User: The target is NADPH-dependent FMN reductase from Sciscionella: MSTTELLLISGSLRERSTNTAALRTAAANAGPGITTHHYTGAAFPQFDPDEDTDPLPESVAELRARIHAVDAVLLAVPEYAGGLPGSFKNLIDWTIADDSPGSLNGKPLAWINAAERGAEKAHAALREVLGYAGSVIVEQACAQVPIAHESVGADGLLTDPAASERVTAVLHALVAAVRG
The starting nanobody is: QVQLVESGGGLVQPGGSLRLSCAASGSFLKYYDVGWYRQAPGKQRELVAHILTNGKTGYADSVKGRFTISRDNAKNTVYLQMNSLKPEDTAVYYCNEANVWTVDGKVRDTPGSSSWGQGTQVTVSS

In silico complex, binder last:
Amino acid sequence: MSTTELLLISGSLRERSTNTAALRTAAANAGPGITTHHYTGAAFPQFDPDEDTDPLPESVAELRARIHAVDAVLLAVPEYAGGLPGSFKNLIDWTIADDSPGSLNGKPLAWINAAERGAEKAHAALREVLGYAGSVIVEQACAQVPIAHESVGADGLLTDPAASERVTAVLHALVAAVRG
Amino acid sequence: QVQLVESGGGLVQPGGSLRLSCAASGSFLKYYDVGWYRQAPGKQRELVAHILTNGKTGYADSVKGRFTISRDNAKNTVYLQMNSLKPEDTAVYYCNEANVWTVDGKVRDTPGSSSWGQGTQVTVSS
Repeated sequence: MSTTELLLISGSLRERSTNTAALRTAAANAGPGITTHHYTGAAFPQFDPDEDTDPLPESVAELRARIHAVDAVLLAVPEYAGGLPGSFKNLIDWTIADDSPGSLNGKPLAWINAAERGAEKAHAALREVLGYAGSVIVEQACAQVPIAHESVGADGLLTDPAASERVTAVLHALVAAVRG
Repeated sequence: QVQLVESGGGLVQPGGSLRLSCAASGSFLKYYDVGWYRQAPGKQRELVAHILTNGKTGYADSVKGRFTISRDNAKNTVYLQMNSLKPEDTAVYYCNEANVWTVDGKVRDTPGSSSWGQGTQVTVSS
């Protein structure tokens, strides 16, 4: 049985982020035939199109290589200041010029909106940005899964069984779409 | 897809040393956080050492000071140098991608692949 490779990207740098906990929990429950790769976002230089040439900054080269290596991307991104986190937008900016096979252009992806409430503006922005990148948004996998901060356990995983089941279902729906 | 192969295990006396190798094909290990895990008979598999893409390392308390993890990017290989081996270190050792985080000073992880290699047996016995 072939394995499906997923890159899991949290748009939050916070130690106890509900977004990060959602992705960790989905990965922990992924099951056989699925390999998950967490991307924890190293410090990137601020995007400068003049620096988007060979040799790339090492962190950028790493990001692009990791995107190339996977079948799909699962995102969990918070809303900051009514939009995408600046750090996450910077990450995306460094990927746009890569239109080679395996890049975000043509890459299946889905997201978990883990906000306890709201975050519609961030996810509307995310849809626009990923659409520009040419990514294939797997709409049936995307979900709003409200997660309270108190639901992040001492081990960094979700303690709420219903939320855990729902984030796991997102991952499995994305995998199913990639395999179909 | 990264395919990982463990080697370097063996039978050694208490106080001895072994060096395990985790070799990859298909992709470059320098782009992945890598962990060495072990599973003793009747016990759960546990993370014993990890190395992040930025070079930072971490160790389980039971091996800290005795084990050293390192990466050789030219050989696409991660090593586990095990010194001052004890009978309690007897286990099958595996490598895998390690998705590592720290909560309250304790290291947690989710292995990247649900498919584990054959592992390499380390036996510490007089």

Reply: Every structure and change in binding described here is a prediction, not a measurement.

User: Numbering each chain sequentially, where does the nanobody mutant Y31H+T53I, in CDR1 and CDR2, land relative to the starting baseline?

Reply: Below it, in the predictions. Neither design has a reliable placement on the target, so contacts cannot explain why.

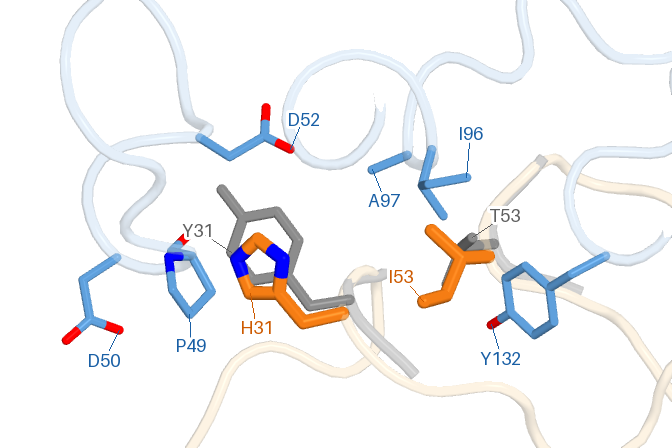
Y31H+T53I near target P49, D50 and Y132, old binder overlaid on the new pose, with old side chains gray, new ones orange and target residues blue. Each close-up shows one of several predicted models, with close polar atoms joined by dashes; the description keeps to bonds found in a majority of the models.

User: Suppose Y31D+S114F, in CDR1 and CDR3, were present. Would this be a poorer binder?

Reply: Yes, it is predicted to be poorer. One loop loses a ring and the other gains one, and the pose stays uncertain.

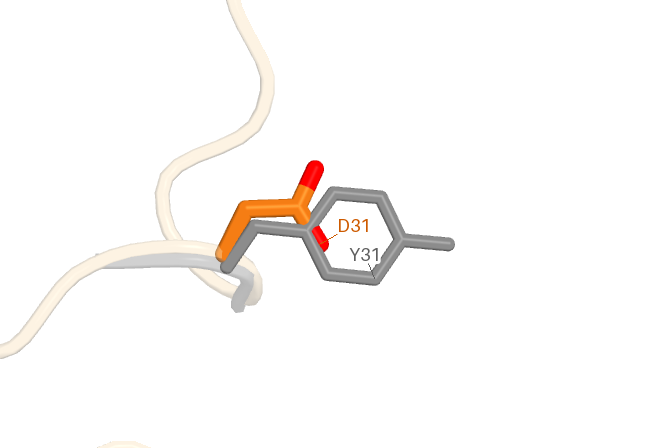
Y31D, old binder overlaid on the new pose, with no target residue near enough to draw.

User: Is binding better after Y31W+E97D, which enlarges a CDR1 ring and shortens a CDR3 acid?

Reply: No, predicted binding is worse. There is still no dependable pose, and neither mutation can be blamed alone.

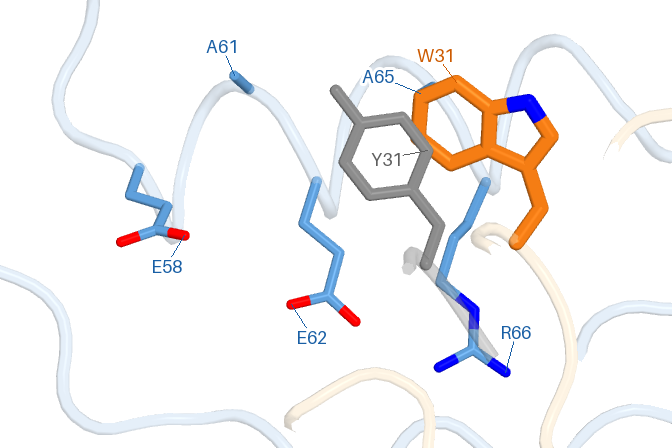
Y31W near target E62, A65 and R66.

User: Where does T110Y, in CDR3, land?

Reply: Below the baseline in predicted binding. Swapping a small polar side chain for a ring leaves the placement unresolved.

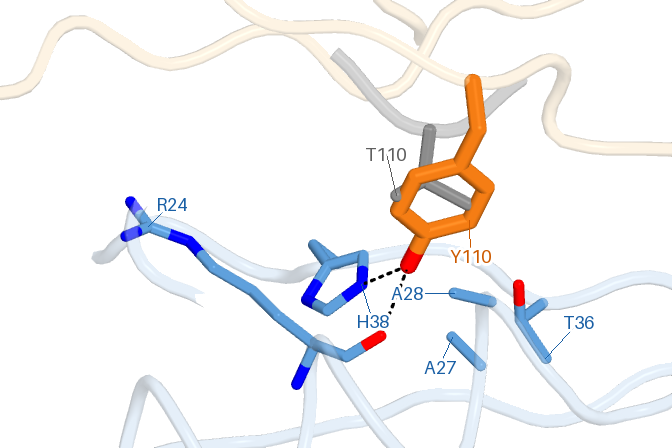
T110Y near target R24, A27 and A28.

User: Would K30N, in CDR1, make a poorer binder?

Reply: Yes, as modelled. It removes a positive charge, but no trustworthy contacts show whether that is the cause.

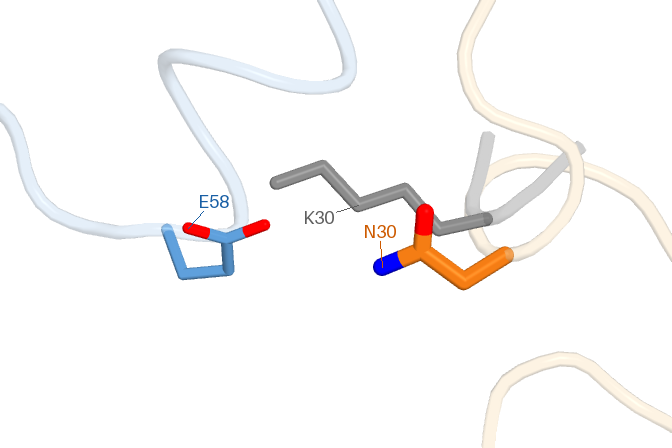
K30N near target E58.

User: Is binding better after V103Y in CDR3, or not?

Reply: It is predicted to be worse, again with no settled pose to interpret. The starting design remains the baseline.

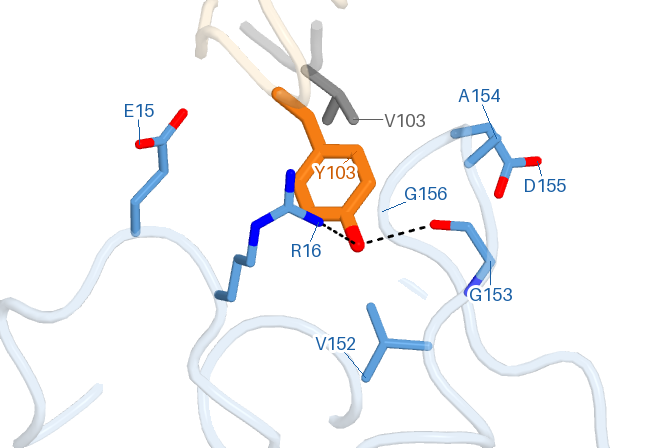
V103Y near target E15, R16 and D155.

User: Where does F28W+R108F, in CDR1 and CDR3, land?

Reply: Far above the baseline in predicted binding, so both mutations carry forward. A defined pose appears, with binder F108 against target loop residue D155, while binder W28 has no consistent contact. A flat ring may suit that loop better than flexible arginine, but neither mutation is tested alone.

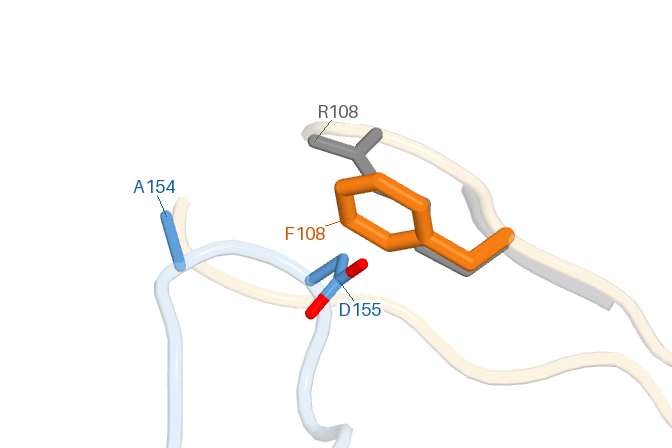
R108F near target A154 and D155.

User: Binder N99 in CDR3 hydrogen-bonds to the backbone of target T36 and H38 and rests against H38. Would N99D make a poorer binder?

Reply: Yes, a poorer one by prediction. D99 still lies against target H38 but loses the hydrogen bonds, and binder Q1 leaves target T3. This target strand probably favors asparagine because its amide can donate hydrogen bonds, which a carboxylate cannot.

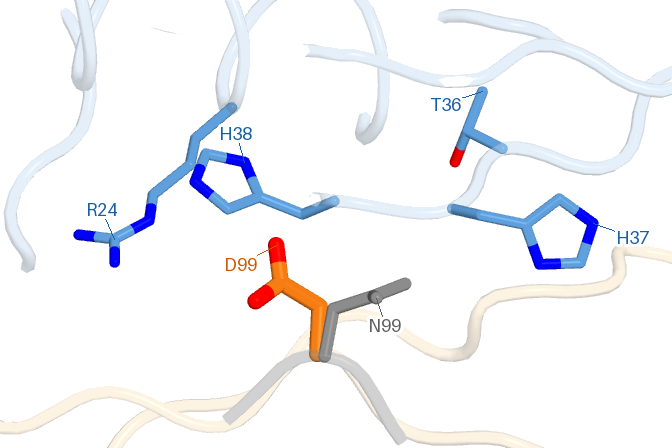
N99D near target T36, H37 and H38.

User: Binder S115 in CDR3 only grazes target T3. Is binding better after S115T?

Reply: Not better; predicted binding is about unchanged, and the baseline stays. T115 has no lasting contact, and binder Q1 again leaves target T3, suggesting that this edge matters little.

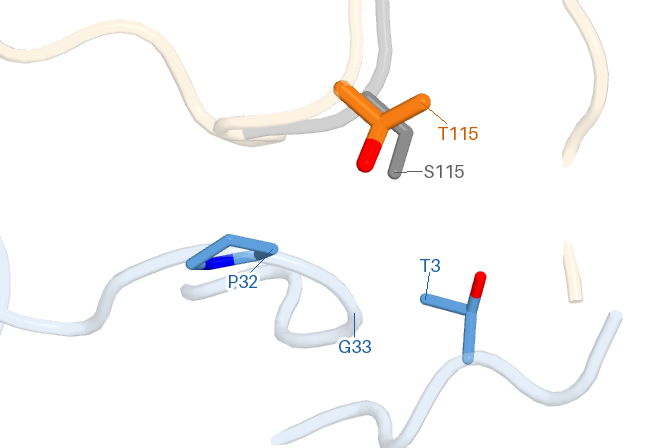
S115T near target T3, P32 and G33.

User: Binder Y32 meets target H37, and binder W101 lies against target R24 and L157 while hydrogen-bonding to the D155 backbone. Binder S113 touches target T35, and binder S114 bonds to the backbone of target G31 and G33. Where does Y32E+W101E+S113T+S114Q land?

Reply: Far below the baseline, as predicted binding goes. The defined pose is lost. Replacing two contacting rings with acids on an acid-rich target is a plausible cause, though the four mutations cannot be separated.

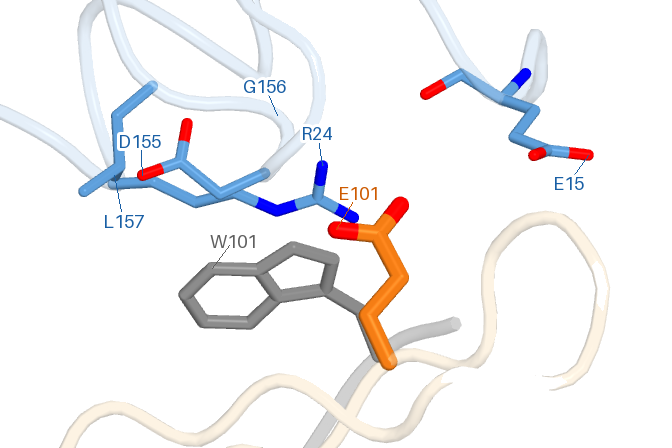
W101E overlaid on the earlier pose, near target R24, D155 and L157.

User: Binder Y31 rests on target helix residues E62 and A65, and binder F108 on target D155. Would Y31R+F108T make a poorer binder?

Reply: Yes, it is predicted to be far poorer, with no reliable placement. Arginine might seem a match for target E62, but losing both aromatic surfaces probably outweighs any attraction.

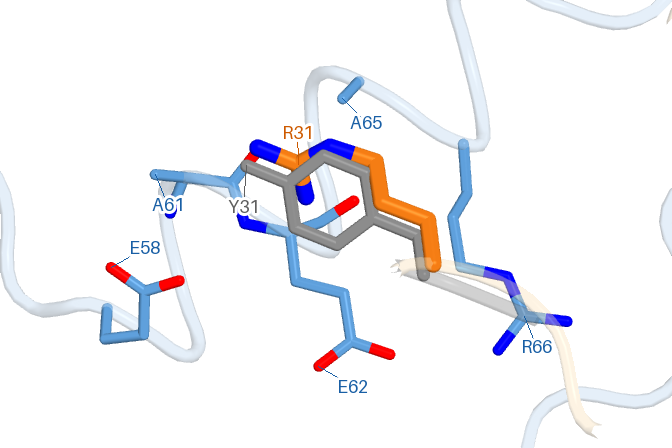
Y31R overlaid on the earlier pose, near target E62, A65 and R66.

User: Y32A+N99D+W101F+F108K changes the residues touching target H37, T36, H38, R24, L157 and D155. Is binding better afterward?

Reply: No, it is computed to be far worse. The pose shifts: binder D99 forms a salt bridge with target R24, and binder F101 meets target R24, D155 and G156. Binder A32 and K108 only brush target R66 and A154, respectively. Binder W28 gains target R66, and binder K30 and Y31 bond to target E58, but binder Q1, Y31 and E97 lose interactions with target T3, A65 and H37. New salt bridges apparently do not compensate for the original fit.

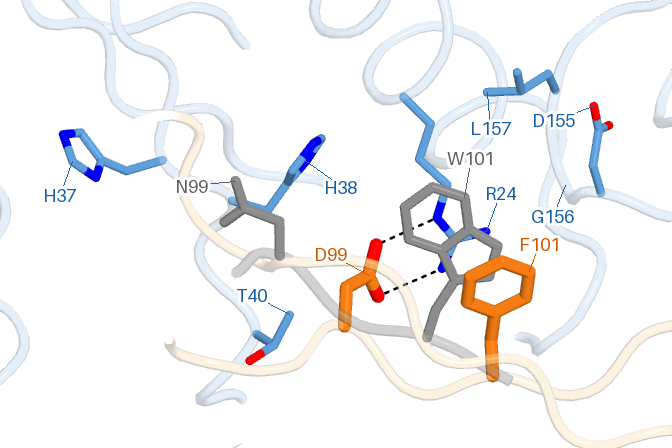
W101F+N99D near target R24, H38 and D155.

User: Binder Y32 and E97 both touch target H37, E97 with a hydrogen bond. Binder G112 pairs backbone to backbone with target T36, and binder S113 rests on target T35. Where does Y32S+E97L+G112S+S113T land?

Reply: Far above the baseline in the predictions, and it takes over that role. Binder S112 keeps the pairing and adds a side-chain hydrogen bond to the target T36 backbone. Binder S32 has no stable contact, L97 grazes target H37, and T113 grazes target I34 and T35. Binder W28 now reaches target R66 and A69. Binder N99 trades its bonds to the target backbone for one to the H38 side chain, and binder S114 loses its bond to target G33. The added hydroxyl and better seating of W28 may explain the gain, but no mutation is isolated.

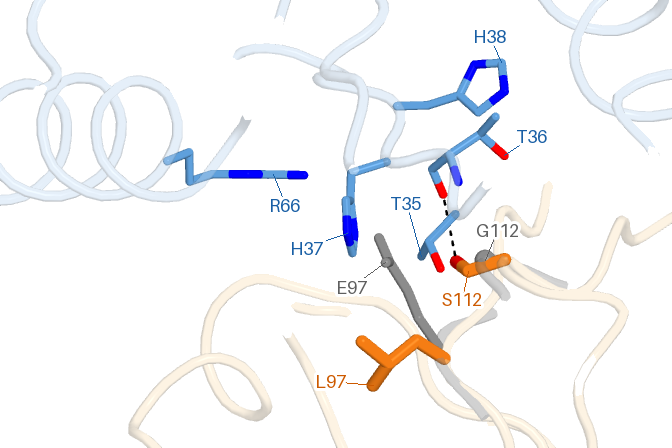
G112S+E97L near target T35, T36 and H37.

User: Binder L97 and S115 skim target H37 and G33, while binder F108 and S112 hold target D155 and T36. Would L97Y+F108Y+S112K+S115A make a poorer binder?

Reply: Yes, in the predictions. Y97 and A115 make no consistent contact, while Y108 stays on target D155. K112 keeps the backbone pairing and bonds to target H37, but loses the serine's extra bond and sits near target R66, where like charges may repel. Binder N99 also shifts its bonds to target T36 and the H38 backbone.

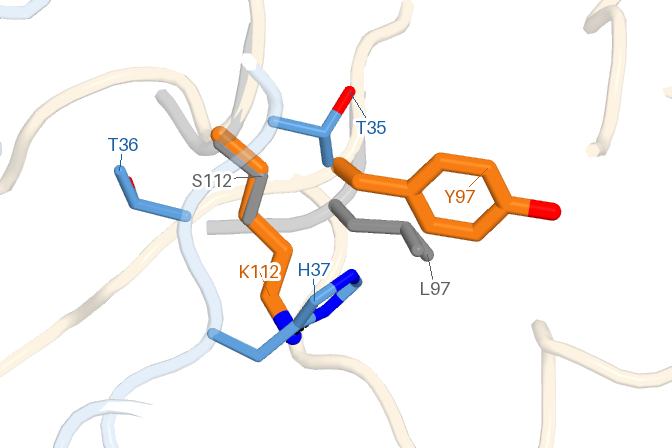
S112K+L97Y near target T35, T36 and H37.

User: Binder Y31 lies against target E62, A65 and R66, with its backbone hydrogen-bonded to R66. Is binding better after Y31W?

Reply: Better, yes, as modelled, and this becomes the baseline. W31 has the same partners, so its larger ring probably covers the helix more fully. The earlier mutant containing Y31W also carried E97D and had no settled pose, so context may matter.

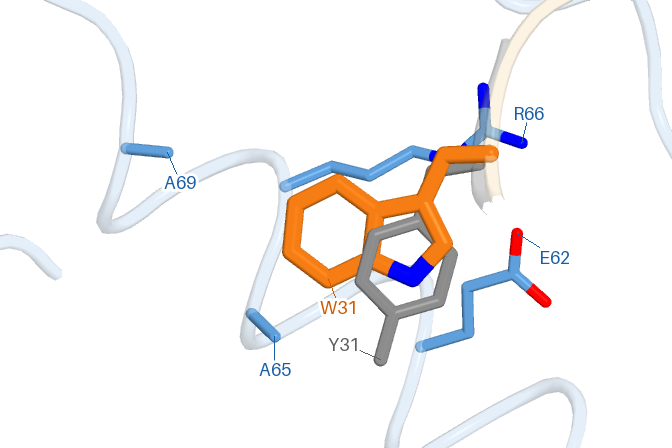
Y31W near target E62, A65, R66 and A69.

User: Binder D104 in CDR3 bonds through its backbone to target E15, despite their like charges, and binder S114 bonds to the target G31 backbone. Where does D104P+S114Q land?

Reply: Far below the baseline in predicted binding. P104 loses contact, and Q114 touches target G31 without bonding. Binder W101 and T110 gain packing against target D155 and A27. Proline has no backbone NH and glutamine may be too long, so lost hydrogen bonds plausibly outweigh the relief from repulsion.

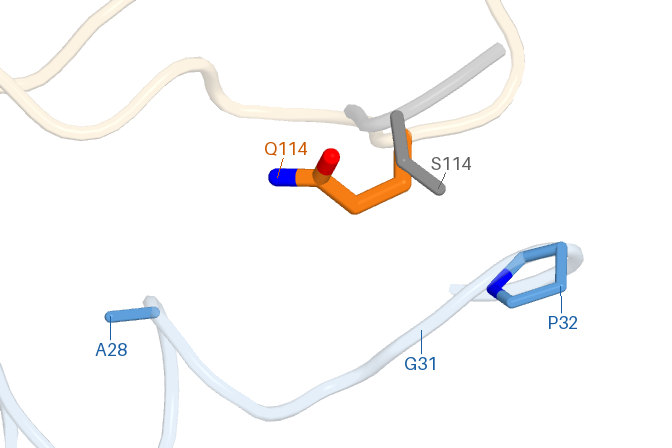
S114Q near target A28, G31 and P32.

User: Binder L97 makes only glancing contact with target H37. Would L97F make a poorer binder?

Reply: Yes, it is predicted to be far poorer. F97 finds no steady partner, binder W28 leaves target R66, and binder S112 loses its bonds to target T36. The rigid ring may displace neighboring loops, which would let a residue with little contact shape the interface.

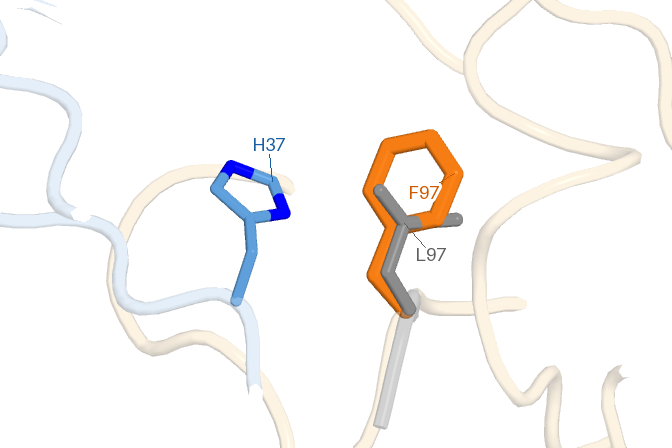
L97F near target H37.

User: Binder W31 covers target E62, A65 and R66, and binder T110 rests on target A28. Is binding better after W31F+T110S?

Reply: No, predicted binding is far worse. F31 keeps the same partners, but S110 hardly reaches target A28. Binder S32 gains a hydrogen bond to target H37, while binder W28 loses target R66 and binder S112 loses its bonds to target T36. The smaller ring, the missing methyl or both may loosen the wider fit.

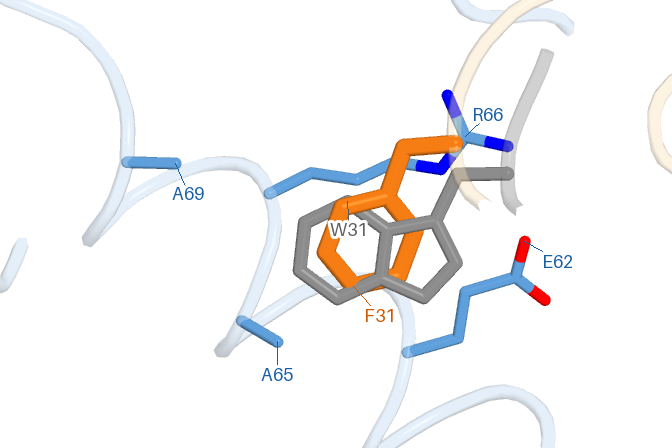
W31F near target E62, A65, R66 and A69.

User: Which design is best overall, and what does this target want?

Reply: The best is F28W+Y31W+Y32S+E97L+R108F+G112S+S113T, predicted to bind far better than the start: QVQLVESGGGLVQPGGSLRLSCAASGSWLKWSDVGWYRQAPGKQRELVAHILTNGKTGYADSVKGRFTISRDNAKNTVYLQMNSLKPEDTAVYYCNLANVWTVDGKVFDTPSTSSWGQGTQVTVSS

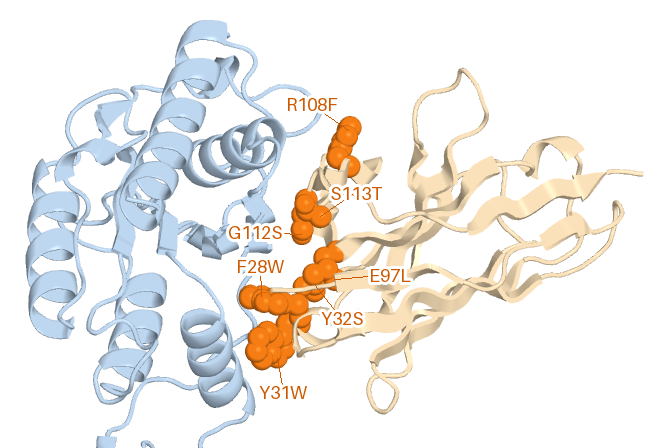
The final complex, target pale blue and binder pale orange, with side chains that differ from the start as orange spheres.

The predictions favor large CDR1 aromatics against the target helix: binder W31 on E62, A65 and R66, and binder W28 on R66, A69 and nearby V70 and H37. Only Y31W has its benefit isolated. In CDR3 they favor rings too, with W101 against target R24 and L157 and F108 against target D155.

Along the target strand and adjoining loop, they favor compact, neutral hydrogen bonders: binder N99 to target H38, S112 to target T36 and S114 to target G31. Binder T110 and T113 add packing against target A28 and T35, and the binder D104 backbone holds target E15.

They disfavor an acid at binder position 99 and an aromatic in place of L97. On the less direct evidence of combined mutants, they also disfavor charges replacing the contacting rings, lysine at 112, proline at 104, glutamine at 114 and smaller side chains at 31 and 110.